Single and paired edits to a nanobody against a bacterial carrier domain

The target is a bacterial carrier domain-containing protein, or possibly one domain of it: MNDLRQKITVQFHETLDATDSKLLVDELKDDTVLLDSGLDSLGFAILVARLEEELEFDPFVEMEDAVYPVTFGDFIAIYERREAQE

The starting binder is a nanobody (VHH), numbered sequentially along its chain, as is the target: QVQLVESGGGLVQAGGSLRLSCAASGSFDPAFSSGWYRQAPGKERELVAAIFVGGRIKYADSVKGRFTISRDNAKNTVYLQMNSLKPEDTAVYYCNFRVIFFGSSPIGFYAYWGKGTPVTVSS

Every structure and binding effect described here is predicted by computation rather than measured.

The first trial, p.Ile100Leu in the binder's CDR3 loop, ranks lower than the starting design. Leucine keeps the side chain's size and moves its branch point, but neither design has a reliable pose, so contacts cannot explain the difference.

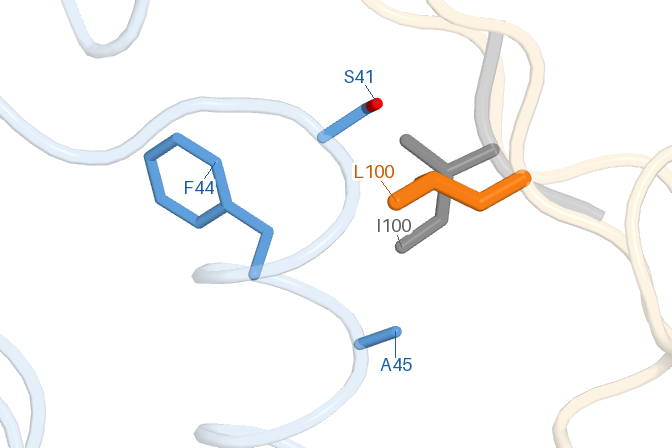
The p.Ile100Leu edit with target Ser41, Phe44 and Ala45; close-ups show the old side chain in gray, the new in orange and target residues in blue. In every panel, a dashed line is a polar contact in that particular model; the text follows the consensus of the predictions, so the two can differ.

With p.Ser105Ile/p.Tyr110Phe, predicted binding is essentially unchanged. Each edit removes a hydroxyl from CDR3, and the binder's placement remains uncertain. The starting design is retained.

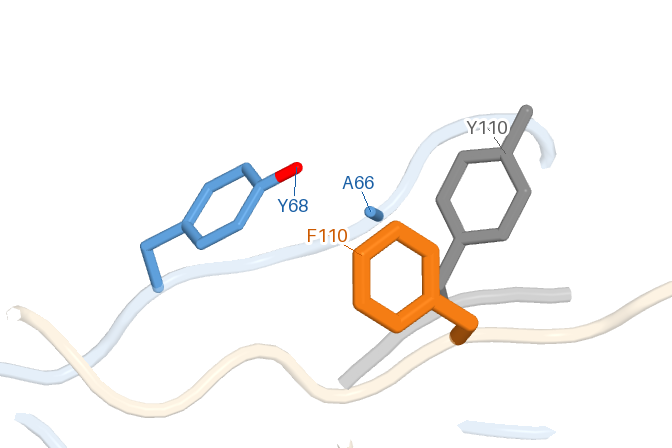
The p.Tyr110Phe edit with target Ala66 and Tyr68.

The p.Ile107Arg variant is a poorer predicted binder. A long, positively charged side chain replaces a hydrophobic one in CDR3, with no dependable pose to show what either touches.

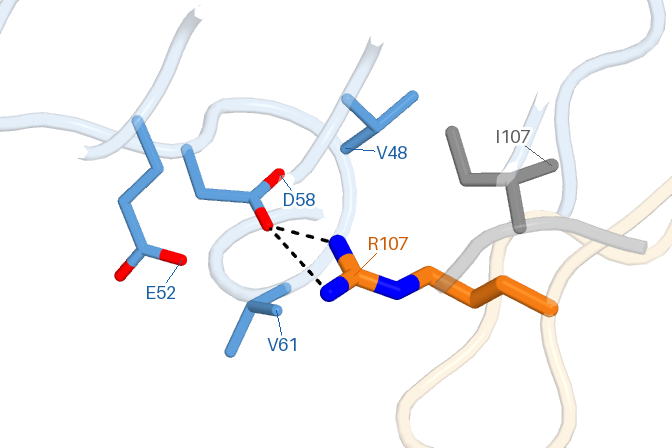
The p.Ile107Arg edit with target Val48, Glu52, Asp58 and Val61, the old binder overlaid on the new pose.

The pair p.Ser104Gly/p.Phe109Val scores below the starting design. Both CDR3 residues become smaller, but their effects cannot be separated and the interface is still undefined.

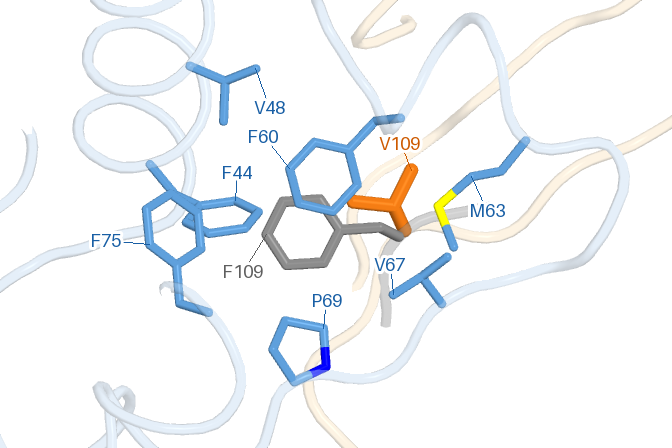
The p.Phe109Val edit with target residues including Val48, Phe60, Pro69 and Phe75.

For p.Phe109Tyr, predicted affinity is lower. The only addition is a hydroxyl on the ring, and without a trustworthy pose its cost has no structural explanation.

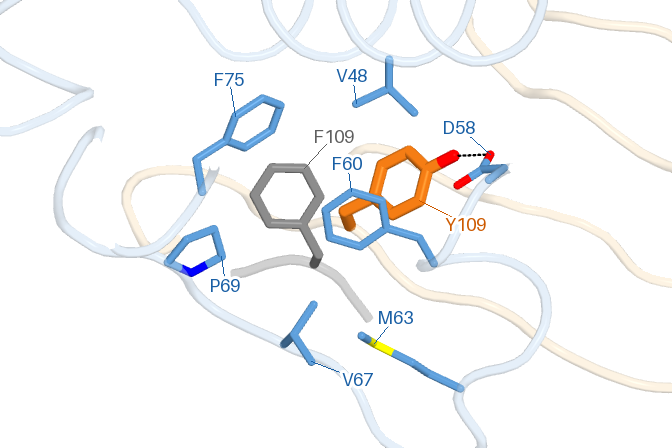
The p.Phe109Tyr edit with target residues including Val48, Asp58, Phe60 and Phe75.

Combining p.Phe102Trp/p.Gly108Asp gives weaker predicted binding. CDR3 acquires a larger ring and a negative charge, either of which could be responsible, and the pose stays unresolved.

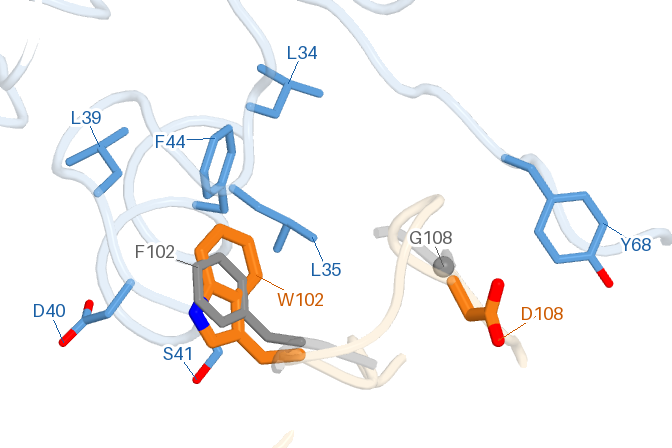
The p.Phe102Trp/p.Gly108Asp edits with target residues including Leu35, Phe44 and Tyr68.

The p.Ile107Gly variant ranks lower than the starting design, which remains the best design so far. Like arginine, glycine removes a branched hydrophobic group. This hints that such a group is useful here, although no reliable contacts are available to confirm it.

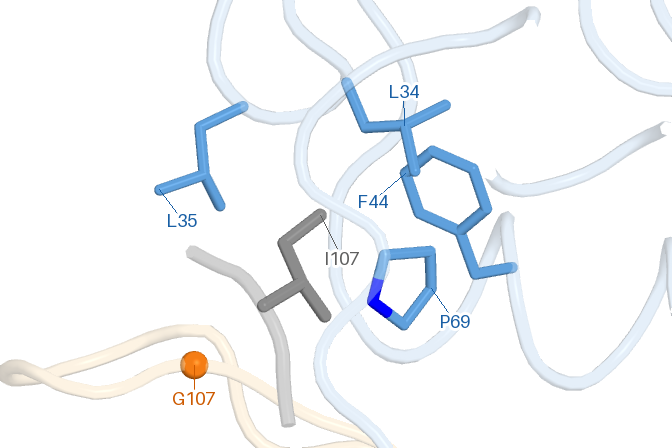
The p.Ile107Gly edit with target Leu34, Leu35, Phe44 and Pro69.

The pair p.Pro106Gly/p.Gly108Met ranks higher and becomes the best design so far. The binder now adopts a well-defined pose. In CDR3, Met108 packs against Ala66 and Tyr68 in a target loop, while Gly106 only grazes target Leu35, Tyr68, Pro69 and Val70. Removing proline may free the backbone to follow this loop, and methionine supplies a nonpolar surface that glycine lacks. Neither edit can be credited alone, and both are carried forward.

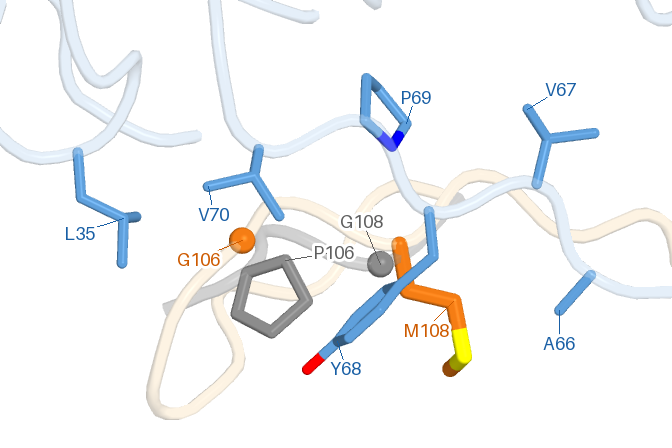
The p.Pro106Gly/p.Gly108Met edits with target residues including Ala66, Tyr68 and Pro69.

With p.Phe102Tyr/p.Phe109Leu, predicted binding is far weaker than for the best design so far, and the defined pose is lost. Before the edits, binder Phe102 rests against target Leu35, Asp40, Ser41 and Phe44. Binder Phe109 sits among target Val48, Phe60, Val67, Pro69 and Phe75 and makes a backbone-to-backbone hydrogen bond with Val67. Both rings look like anchors, but this trial cannot apportion the loss.

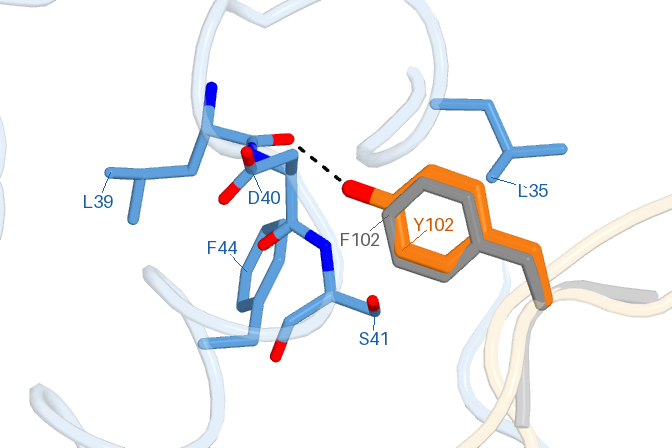
The p.Phe102Tyr edit with target Leu35, Leu39, Asp40, Ser41 and Phe44.

In CDR2, p.Gly54Leu yields a better predicted binder and is carried forward. Gly54 makes no consistent contact, whereas Leu54 lies against Ile46 and Ala49 on a target helix. The gain probably comes from covering this hydrophobic patch, which extends the interface.

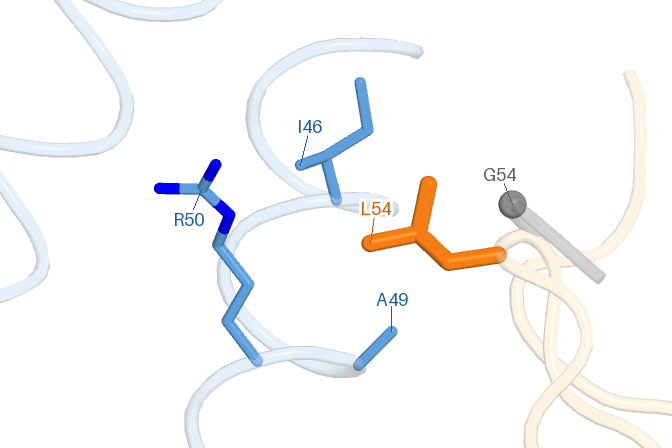
The p.Gly54Leu edit with target Ile46, Ala49 and Arg50.

The p.Phe32Leu/p.Arg56Lys variant scores far below the best design so far. In CDR1, Leu32 keeps the phenylalanine's contacts with target Ala45 and Val48 but no longer reaches Phe60. In CDR2, Lys56 still touches target Glu53 but loses the arginine's packing and salt bridge with Glu52, despite carrying the same charge. Both replacements are shorter, and either lost interaction could contribute.

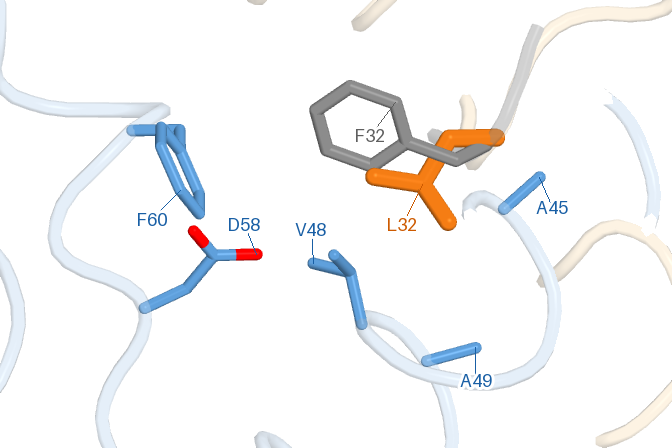
The p.Phe32Leu edit with target residues including Ala45, Val48 and Phe60.

Predicted affinity is lower with p.Phe102His. The histidine stays against target Leu35, Asp40 and Ser41 and adds a hydrogen bond to the Ser41 backbone, but it gives up the contact with Phe44. The new bond apparently does not repay the lost aromatic packing.

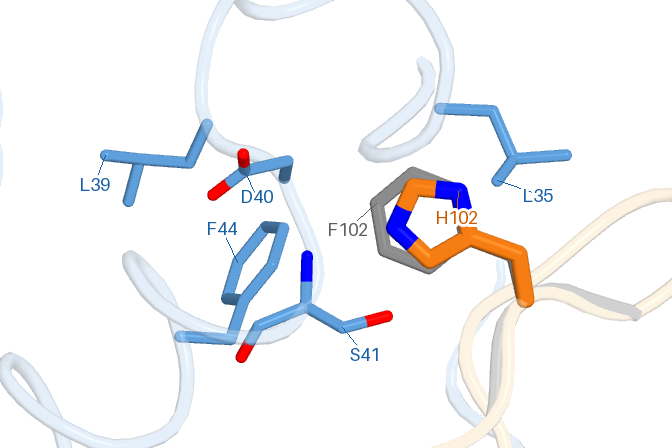
The p.Phe102His edit with target Leu35, Leu39, Asp40, Ser41 and Phe44.

On its own, p.Phe102Tyr also ranks lower. Tyr102 hydrogen-bonds to the backbone of target Leu39, Asp40 and Ser41 and keeps its packing against Leu35, Asp40 and Ser41, yet it too leaves Phe44. A polar group may draw the ring away from its nonpolar partner. The pose survives, suggesting that p.Phe109Leu contributes to the larger loss in the earlier pair, although that design also lacks Leu54.

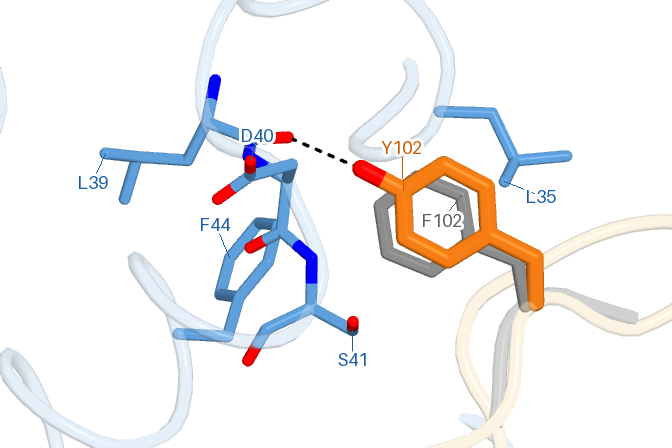
The p.Phe102Tyr edit with target Leu35, Leu39, Asp40, Ser41 and Phe44.

The p.Phe109Arg variant is a much poorer predicted binder and has no reliable pose. The phenylalanine it replaces is surrounded by target Val48, Phe60, Pro69 and Phe75, with its backbone bonded to Val67. Burying a charge among such residues is likely to be costly. Since tyrosine, valine and leucine here also appear only in lower-ranked designs, the site seems to favor a large, wholly nonpolar ring.

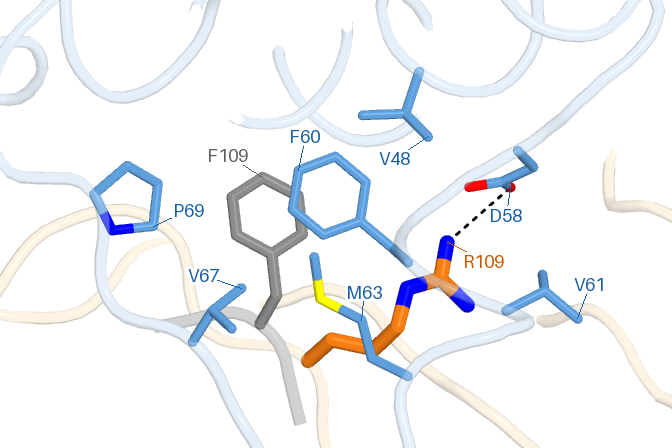
The p.Phe109Arg edit with target residues including Val48, Phe60, Val67 and Pro69.

For p.Leu54Val/p.Phe102Asp, predicted binding is much weaker. The shorter Val54 makes only marginal contact with target Ile46 and Ala49. Asp102 retains Leu35 and hydrogen-bonds to the Ser41 backbone, but no longer packs against Asp40, Ser41 or Phe44, and its charge may be unwelcome near Asp40. Elsewhere, binder Phe32 loses target Phe60, while binder Ile100 gains contact with Ser41 and binder Gly106 gains a backbone hydrogen bond with Tyr68. Reduced hydrophobic packing plausibly outweighs these gains, though neither edit is isolated.

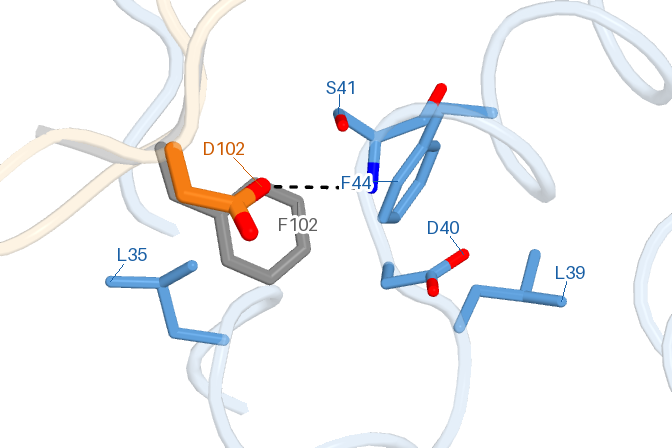
The p.Phe102Asp edit with target Leu35, Leu39, Asp40, Ser41 and Phe44.

The p.Phe32Met variant scores about level with the best design so far and is not carried forward. Unlike leucine, methionine preserves the contacts with target Ala45, Val48 and Phe60, suggesting that nonpolar reach matters more here than aromaticity. Binder Val53 gains contact with target Ala45 and Ile46, while binder Phe109 loses Val48, and these shifts may offset each other.

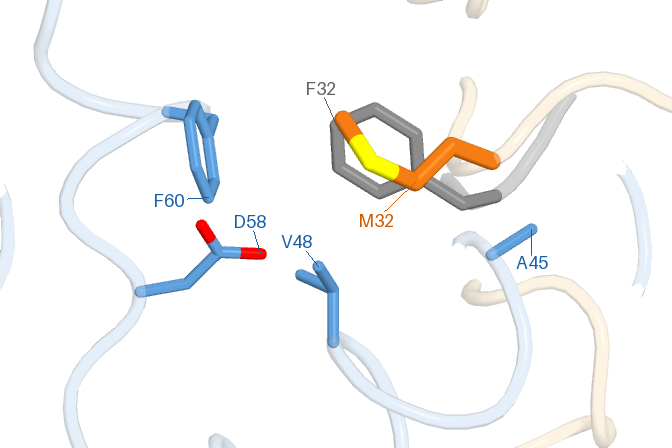
The p.Phe32Met edit with target Ala45, Val48, Asp58 and Phe60.

With p.Ile107Val, predicted affinity is far higher, and the edit is kept. Valine retains the isoleucine's packing against target Leu34 and Phe44 and its backbone-to-backbone hydrogen bond with Pro69, but drops Leu35. Binder Pro30 and Ile100 both gain contact with target Ser41. A slightly smaller branched side chain may let the loops seat more closely while keeping the hydrophobic character that glycine and arginine lack. These modest contact changes do not fully explain so large a gain.

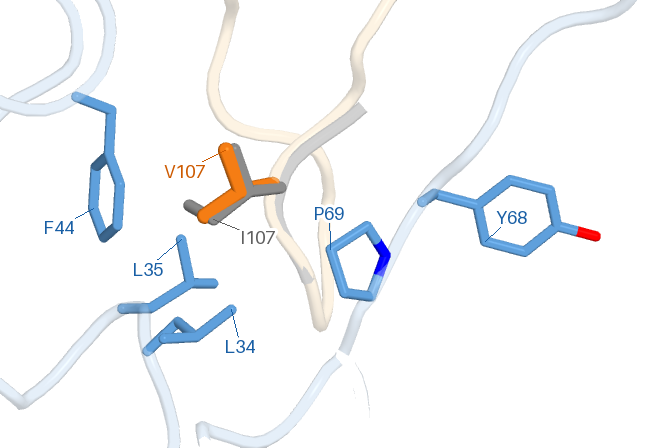
The p.Ile107Val edit with target Leu34, Leu35, Phe44, Tyr68 and Pro69.

The best design overall carries p.Gly54Leu/p.Pro106Gly/p.Ile107Val/p.Gly108Met, ranks far higher than the starting design and has a confidently predicted interface. Its sequence is: QVQLVESGGGLVQAGGSLRLSCAASGSFDPAFSSGWYRQAPGKERELVAAIFVLGRIKYADSVKGRFTISRDNAKNTVYLQMNSLKPEDTAVYYCNFRVIFFGSSGVMFYAYWGKGTPVTVSS

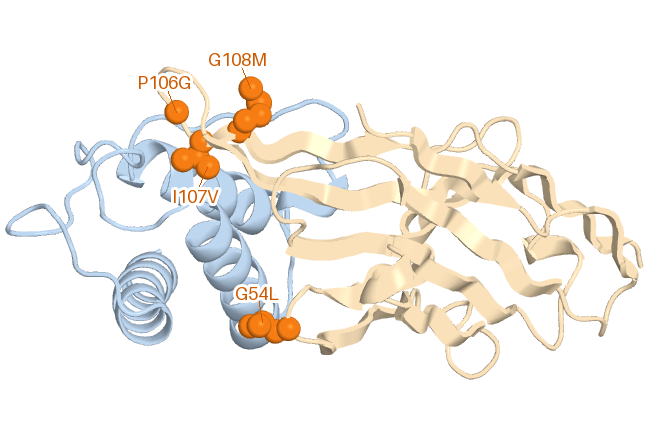
The final complex, with the target in pale blue, the binder in pale orange and side chains that differ from the start as orange spheres.

Against this target, the predictions favor a largely hydrophobic interface built around CDR3. They favor phenylalanine at binder position 109, among target Val48, Phe60, Pro69 and Phe75, and at position 102, against target Leu35 and Phe44. Position 107 does best with a compact, branched valine against target Leu34 and Phe44. Gly106 and Met108, supported only as a pair, accompany a pose in which binder residues 107 and 109 form backbone hydrogen bonds with target Pro69 and Val67.

Outside CDR3, the predictions favor leucine at position 54 to cover target Ile46 and Ala49, and phenylalanine or methionine at position 32 to reach target Phe60. Salt bridges link binder Arg56 and Lys58 to target Glu52, and binder Arg98 to target Asp58, although none is tested in isolation. The changes to avoid are polar groups at 102, even when they add hydrogen bonds, a charge or hydroxyl at 109, and glycine or arginine at 107. Leucine at 100 ranks lower in the starting design, and shortening the side chains at 32, 54 or 56 until they lose contact is also disfavored, on the evidence of paired edits.